# Reading a tyrosine-and-lysine strand: binder design against a small heat-shock protein

A tyrosine is the landmark of this site. It sits on a strand of the target, with a serine, a lysine and an arginine close behind it, so a binder must satisfy an aromatic ring and a run of positive charge at once. The target is an SHSP domain-containing protein from Rhabditomorpha, a group of nematodes, and the sequence may be only one domain of it. Small heat-shock proteins are best known as chaperones that keep damaged proteins from clumping.

Target sequence: MRFVNEKIVNNDSKFSVQVDVSHFKPEDLKIQLDGRELKIEGTQESKSEHGYSKRSFSKMILLPEDADLTAVQSAISNDGNMQIEAPKKTNTFCSIPIIFVAKH

Starting binder, a minibinder of 93 residues: LTVRVNGIRIELDPDKGEIEIEFGPEQYEVLPEVIIKYAKQFFGLKEVDVEINLDPDNPSVSVELEGDFDVKFEPEGDNRYTLTITDRDLANQ

A model of the two together, with the target as the first chain:
Amino acid sequence: MRFVNEKIVNNDSKFSVQVDVSHFKPEDLKIQLDGRELKIEGTQESKSEHGYSKRSFSKMILLPEDADLTAVQSAISNDGNMQIEAPKKTNTFCSIPIIFVAKH
Amino acid sequence: LTVRVNGIRIELDPDKGEIEIEFGPEQYEVLPEVIIKYAKQFFGLKEVDVEINLDPDNPSVSVELEGDFDVKFEPEGDNRYTLTITDRDLANQ
Repeated sequence: MRFVNEKIVNNDSKFSVQVDVSHFKPEDLKIQLDGRELKIEGTQESKSEHGYSKRSFSKMILLPEDADLTAVQSAISNDGNMQIEAPKKTNTFCSIPIIFVAKH
Repeated sequence: LTVRVNGIRIELDPDKGEIEIEFGPEQYEVLPEVIIKYAKQFFGLKEVDVEINLDPDNPSVSVELEGDFDVKFEPEGDNRYTLTITDRDLANQ
């Protein structure tokens, strides 16, 4: 089961998703972020005397609005499990410190 | 609606919830990308996984889609094939 076990963690500190890409070499994968749309694509091709095969996939994951898009990271483990993770941003609409200045 | 891309014939039938894609051996390198593009757009899908194997003795095309889909792959002769993807929920309405 190649993509059945997509796992998502979405809590106050982070958004994290795991995708099983064990059938693809890391160099055959592409990860792109367009706004909040995280696109994961992979292509593998095999040409031999036994025939031709090609496999391509495209997967889009919409990141939550409170994810820090500047801090998205990805990693792939030896077992072919890709993890994409972004911390939550400190989206404080009105958190402005009041600074008291001593007057002369 | 019929679209032709590099000798690939794509027929979109909203009433049946169905895509038909007819292709020959000259299009196998671009075929997975064409399938992904039109299936994602027509069915509004987030993910599509396509695998083709053009073994002369046992050619196959496998498409994994999120949802309840029927996927048919049939030879048409002259080394041409038709791939039919049908959304079972739409086709039964």

Every structure and every outcome here comes from computation; nothing was measured at the bench.

In the starting model, binder strand 4 lies along the target strand from Y52 to S58, joined to it by backbone hydrogen bonds. Binder Y28 rests on the target's Y52, helix 1 covers K54 to S58, and binder acids face the target's R2, R55 and K59. Each design below changes the best binder so far, called the parent.

## Strand 4, helix 1 and the neighboring strand

The first mutation is N53D, on binder strand 4. N53 makes only slight contact with the target's Y52 and S53. Would you say the added negative charge is a gain or a loss for binding? Seemingly a loss, and a large one by prediction. The parent stays. The model finds no placement it trusts for D53, so the contacts can't say why.

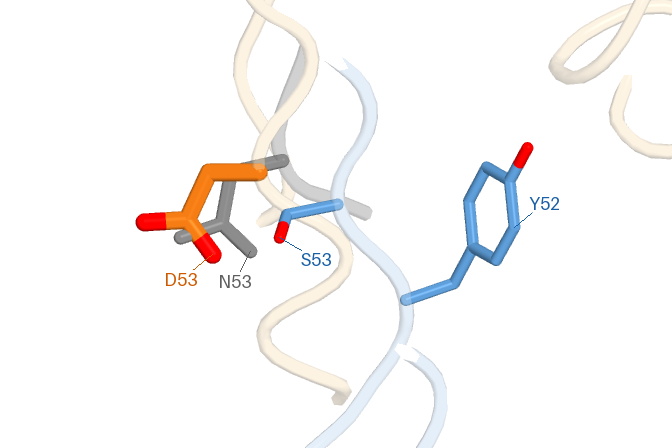
N53D laid onto the earlier design's pose, near target residues Y52 and S53, with the old side chain in gray, the new one in orange and the target in blue. Dashes in these pictures mark polar contacts in a single prediction; a bond that most other predictions lack is treated as absent in the text.

Next comes K40M, on helix 1, where K40 hydrogen-bonds to the target's S58. Weaker or stronger with methionine? Stronger, the prediction says, and K40M is carried forward. M40 now rests against S58 without the hydrogen bond. Perhaps a flexible, uncharged side chain suits this spot better than a charged one, though a single contact is thin evidence.

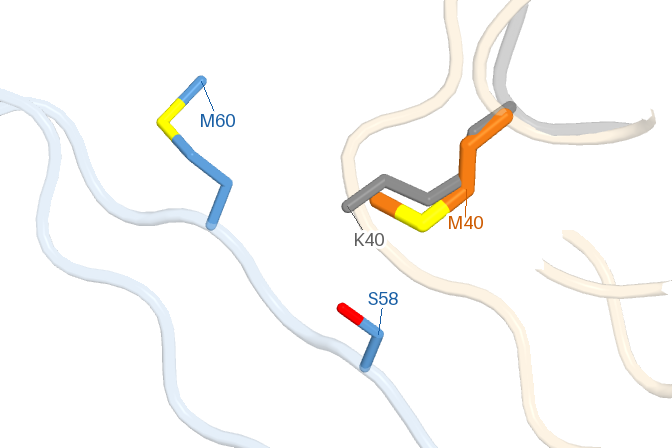
K40M on helix 1, with target residues S58 and M60.

E64L is on binder strand 5, where E64 only brushes the target's M1, R2 and F3. Does the leucine design retain, exceed or fall short of the parent's binding? It is predicted to exceed it, and E64L joins K40M in the parent. L64 nestles against M1, and binder E29 gains contact with the target's Y52. The likely reason is that a greasy leucine suits a methionine better than an acid does.

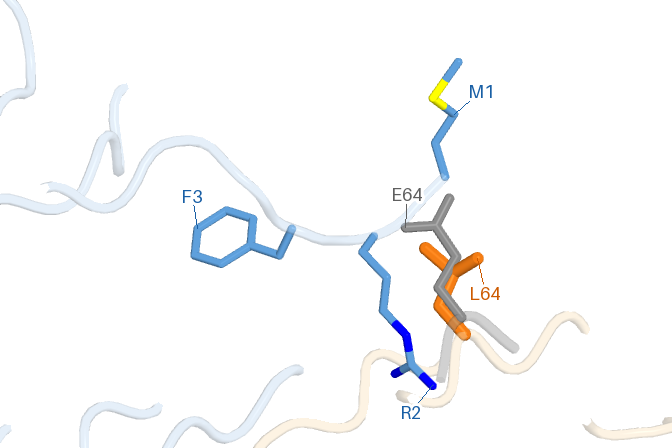
E64L on strand 5, with target residues M1, R2 and F3.

Now four mutations arrive together: E29T+E33Y+E66D+F69L. In the parent, E29 forms a salt bridge with the target's K47, touches Y52, and hydrogen-bonds to K54 through its backbone, while lying near the like-charged E45. E33 pairs with K54 and hydrogen-bonds to S56. E66 and F69 have no steady contact. Is the combination a gain or a loss? Seemingly a heavy loss, by prediction, and the parent is kept. No reliable pose emerges. Removing two acids that face lysines may hurt, but the four changes can't be separated.

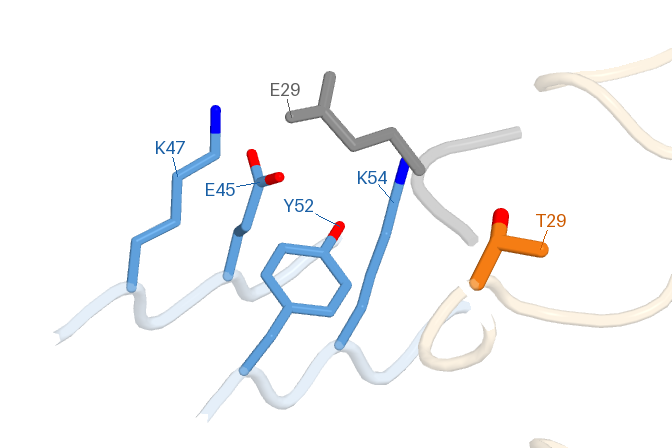
E29T laid onto the earlier design's pose, with target residues E45, K47, Y52 and K54.

## Along binder strand 4

N53D returns, this time in a parent that has M40 and L64. N53 still makes only light contact with the target's Y52 and S53. Is the design weaker or stronger in this new setting? Much weaker, according to the model, so N53 remains. Again the aspartate has no dependable placement, and the contacts leave the result unexplained.

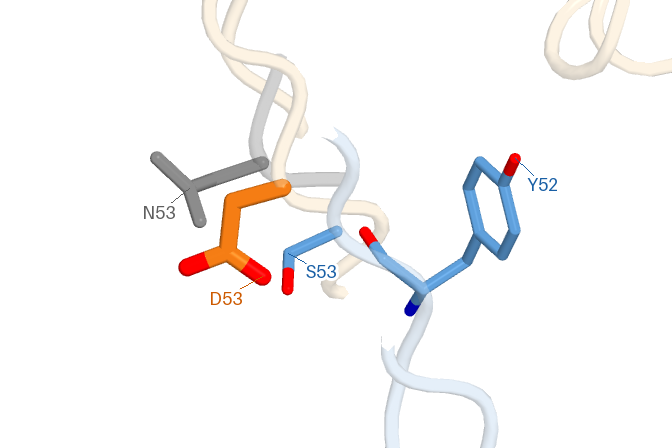
N53D in the newer parent, laid onto the earlier design's pose, with target residues Y52 and S53.

Two residues back, E51 lies against the target's R55. Take E51N, which removes the charge but keeps a polar side chain. Does it match, beat or fall short of the parent? It falls short in the prediction, and E51 stays. The binder shifts, and N51 only grazes Y52 and S53. Binder E47 picks up R55, but E33 loses its salt bridge with K54 and E29 its backbone hydrogen bond there. An amide can't replace an acid's charge beside an arginine, which may be part of the cost.

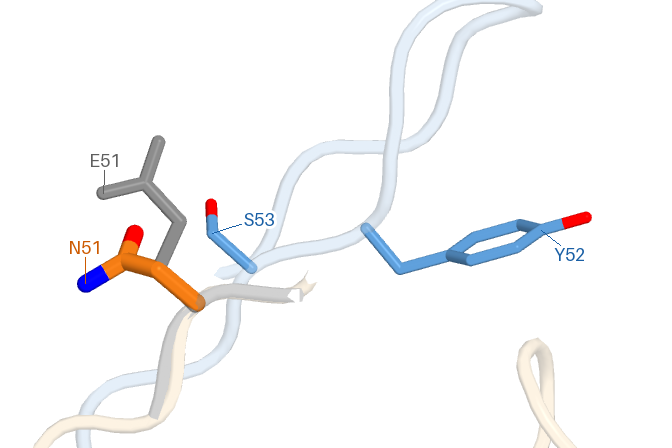
E51N with the old binder laid onto the new pose, near target residues Y52 and S53.

V50 pairs with the target's S56, backbone to backbone. The mutation V50I adds a single carbon to the side chain. Gain or loss? Seemingly a large loss, as computed, and valine is retained. The pairing with S56 survives, but binder E29 and I52 lose their contact with Y52, and E33 its hydrogen bond to S56. The extra bulk may be enough to disturb the packing around it.

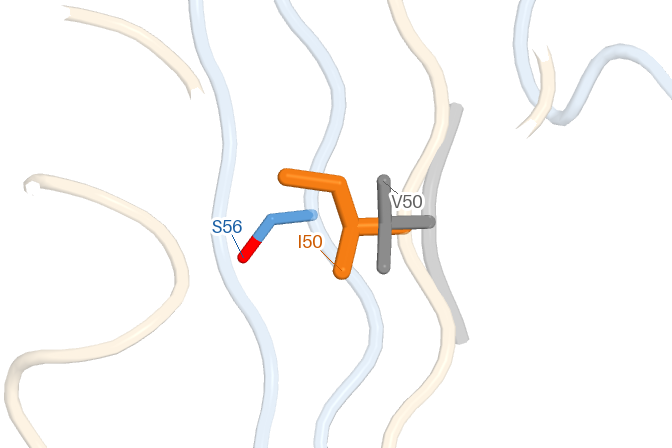
V50I on strand 4, with target residue S56.

## Helix 1 over K54

On helix 1, P32 sits against the target's K54. P32E puts an acid next to that lysine. Stronger or weaker? Far weaker, the model predicts, and the proline stays. Opposite charges ought to be welcome here, yet E32 gets no trustworthy pose, so the contacts offer no reason.

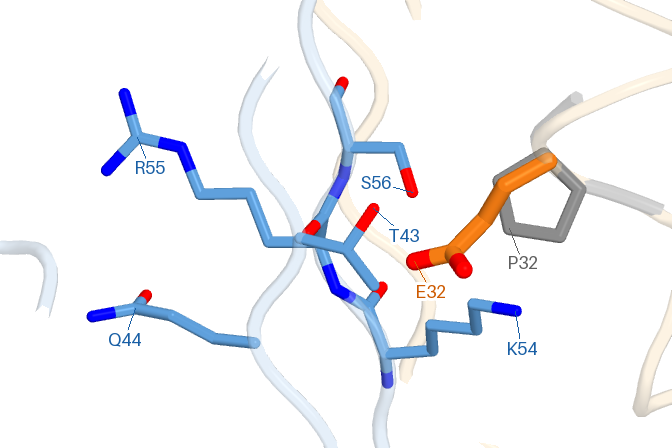
P32E laid onto the earlier design's pose, with target residues T43, Q44, K54, R55 and S56.

The next design combines E29D+M40F+V48L+E66D. E29 has the contacts with K47, Y52 and K54 described above, M40 touches the target's S58, V48 pairs with S58 through its backbone, and E66 has no steady contact. Does the combination hold the parent's level? It falls far short, by prediction, and none of the four is kept. There is no confident model to read. The shorter acid and the bulkier side chains are all possible culprits, and nothing here separates them.

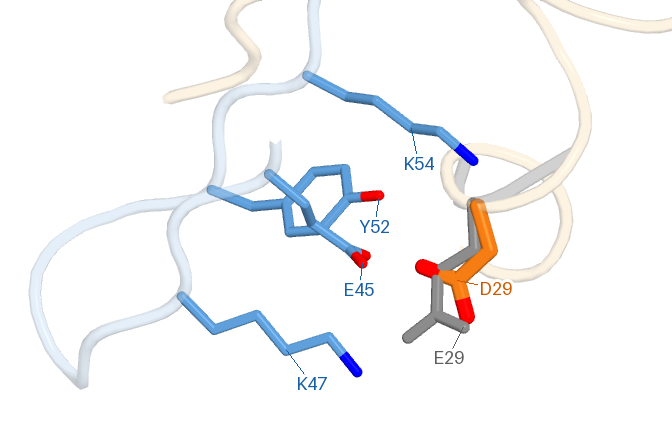
E29D laid onto the earlier design's pose, with target residues E45, K47, Y52 and K54.

P32D+E51A+N53D+E66D changes the helix, the strand and a loop together. P32 touches the target's K54, E51 lies against R55, N53 barely meets Y52 and S53, and E66 reaches nothing steadily. Would you call this a gain or a loss? Seemingly a gain, the prediction says, and all four are carried forward. D32 forms a salt bridge with K54 and hydrogen-bonds to S56, D53 pairs with R55, and D66 pairs with R2. A51 still touches R55, binder E47 gains R2, and E33 gives up K54 and S56. The new acids probably help by meeting positive charges, but which mutations matter most is unknown.

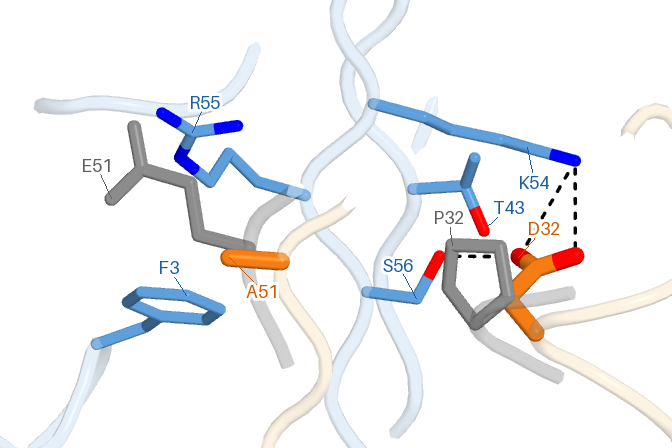
P32D and E51A, with target residues F3, T43, K54, R55 and S56.

## The strand's core and its acids

V50 is tested in the other direction with V50A, which trims the side chain. It still pairs with the target's S56 through its backbone. Weaker or stronger? Weaker, in the model's estimate, and V50 stays. The pose shifts, A50 has only a faint touch on F3, and binder I36 loses S58. With isoleucine also predicted to do worse, valine's size seems to fit best.

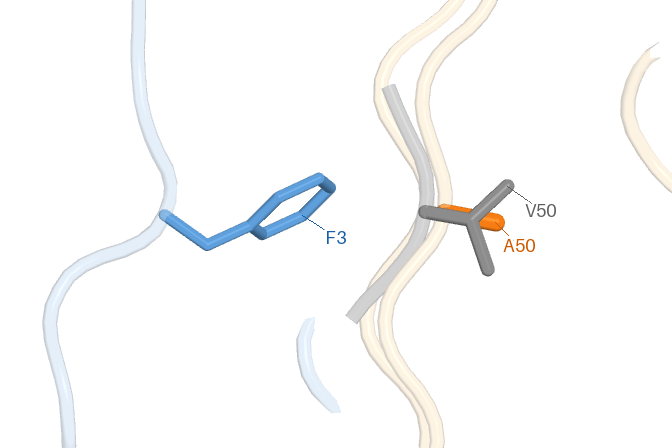
V50A with the old binder laid onto the new pose, near target residue F3.

Y28E+D32E+D49A+L64A alters four contact residues. Y28 rests on the target's Y52, and D32 engages K54 and S56. D49 forms a salt bridge with R2 and its side chain hydrogen-bonds to the backbone of F3, while L64 covers M1 and R2. Does the design retain the parent's binding? It falls far short, as predicted, and the parent is unchanged. No sound pose results. Losing an aromatic, an acid and a greasy contact together could well explain it, without showing which loss counts most.

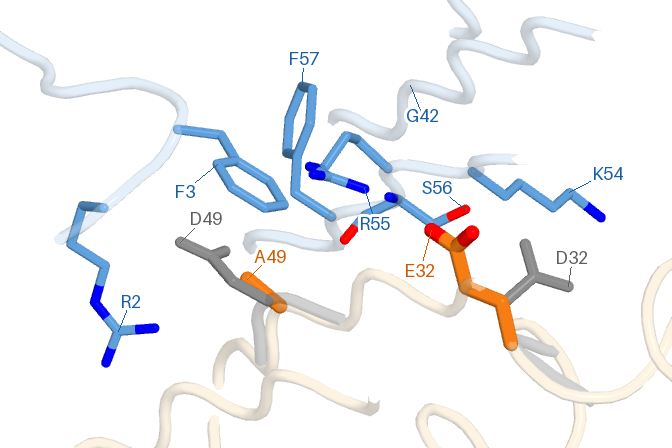
D49A and D32E laid onto the earlier design's pose, with target residues R2, F3, G42, K54, R55, S56 and F57.

E47 forms salt bridges with the target's R2 and K59. E47R reverses its charge. Is that a gain or a loss? Seemingly a severe loss, by prediction, and E47 is kept. The binder settles in a different pose, where R47 pairs with the target's E6 and touches I61. Arginine would probably be repelled by R2 and K59 in the old position.

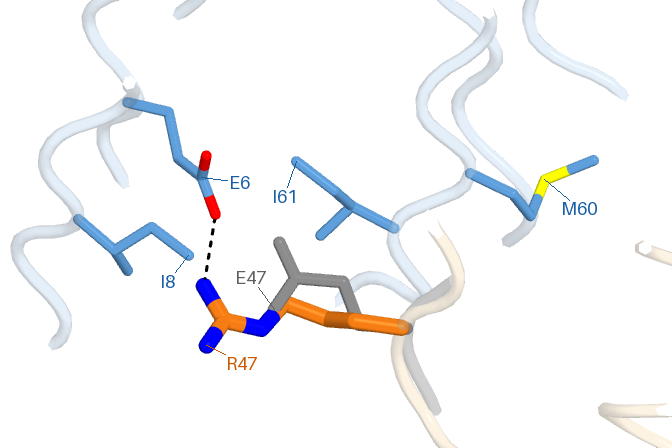
E47R with the old binder laid onto the new pose, near target residues E6, I8, M60 and I61.

L12F+I36V+A39T+D49T mixes distant and direct changes. L12 and A39 have no steady contact, I36 covers the target's S56, F57 and S58, and D49 holds R2 and F3. Weaker or stronger? Much weaker, the model expects, and nothing is carried forward. The pose is too uncertain to interpret, though a smaller I36 and an uncharged D49 are both plausible costs.

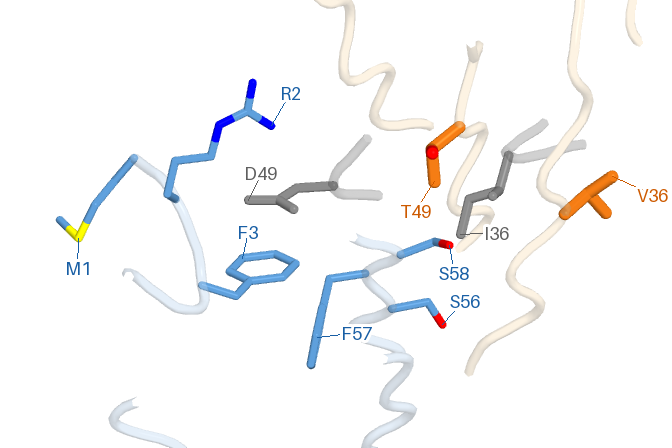
D49T and I36V laid onto the earlier design's pose, with target residues M1, R2, F3, S56, F57 and S58.

E47D+D49T+V50I+A51Y changes four neighbors in a row. E47 pairs with the target's R2 and K59, D49 with R2 and F3, V50 with S56, and A51 touches R55. Does it exceed the parent? It falls far short in the prediction, and the parent stands. D47 keeps K59 but loses R2, T49 hardly reaches anything, and binder I36 loses S56 and F57. Y51 still touches R55. Weaker charge pairing with R2 is a likely factor, but not an isolated one.

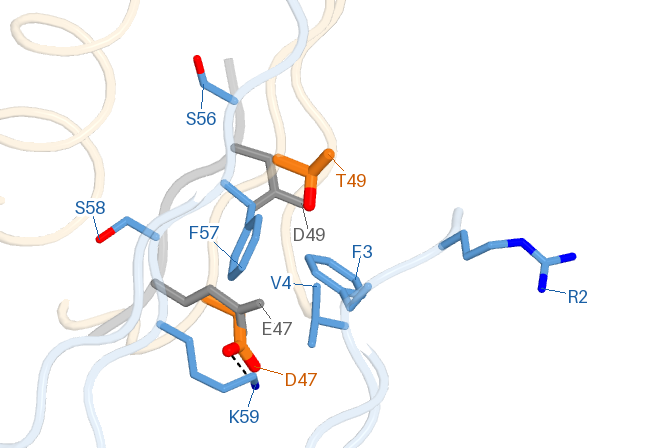
E47D and D49T, with target residues R2, F3, V4, S56, F57, S58 and K59.

## The loop tyrosine

Y28 rests on the target's own tyrosine, Y52. Y28D swaps the ring for a small acid. Would you judge it a gain or a loss? Seemingly a large loss, as modelled, and Y28 stays. The binder takes up a different pose, and D28 has no lasting contact with the target. A short charged side chain can't offer Y52 the broad, greasy surface of a ring.

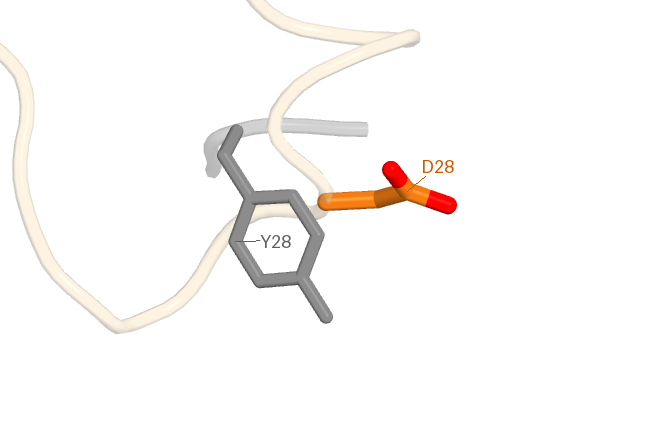
Y28D with the old binder laid onto the new pose, where no target residue is close enough to be drawn.

The best design carries K40M, E64L, P32D, E51A, N53D and E66D, and is predicted to bind far better than the starting binder.

Final binder: LTVRVNGIRIELDPDKGEIEIEFGPEQYEVLDEVIIKYAMQFFGLKEVDVAIDLDPDNPSVSVLLDGDFDVKFEPEGDNRYTLTITDRDLANQ

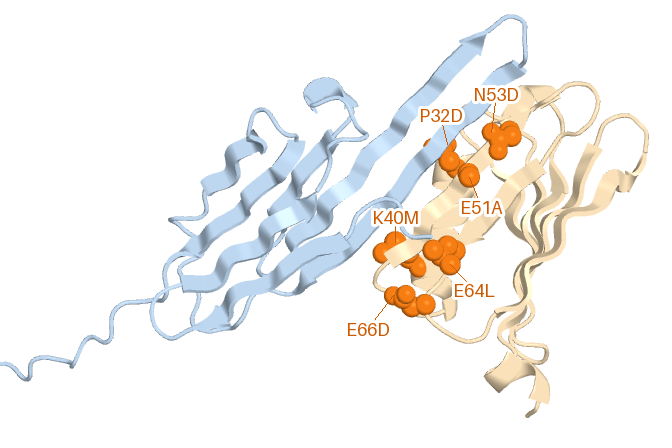
The whole final complex, with the target in pale blue, the binder in pale orange, and the side chains that differ from the start as orange spheres.

## What this target wants from a binder

The predictions favor a strand laid along the target's Y52 to S58, with an aromatic at binder position 28 for Y52. At position 50 they favor valine, since both a larger and a smaller side chain do worse alone.

Positive charge on the target calls for acids. Glutamate at 47 faces R2 and K59, and reversing its charge is predicted to be very costly. Aspartate at 49 serves R2 and F3, though it was replaced only in combinations. Aspartate at 32 suits K54 and S56 in the best design, whereas glutamate there fails alone and in a combination.

More acid is not always better. Aspartate at 53 fails twice alone but appears in the best design alongside alanine at 51, so its value seems to depend on its surroundings. Aspartate at 66 likewise appears in both failed and successful combinations.

Greasy side chains are favored at 64, against M1, and at 36, over S56 to S58, though the evidence at 36 comes only from combinations. Methionine is preferred to lysine at 40. The things to avoid are a positive charge at 47, a small acid in place of the tyrosine at 28, and any resizing of the valine at 50.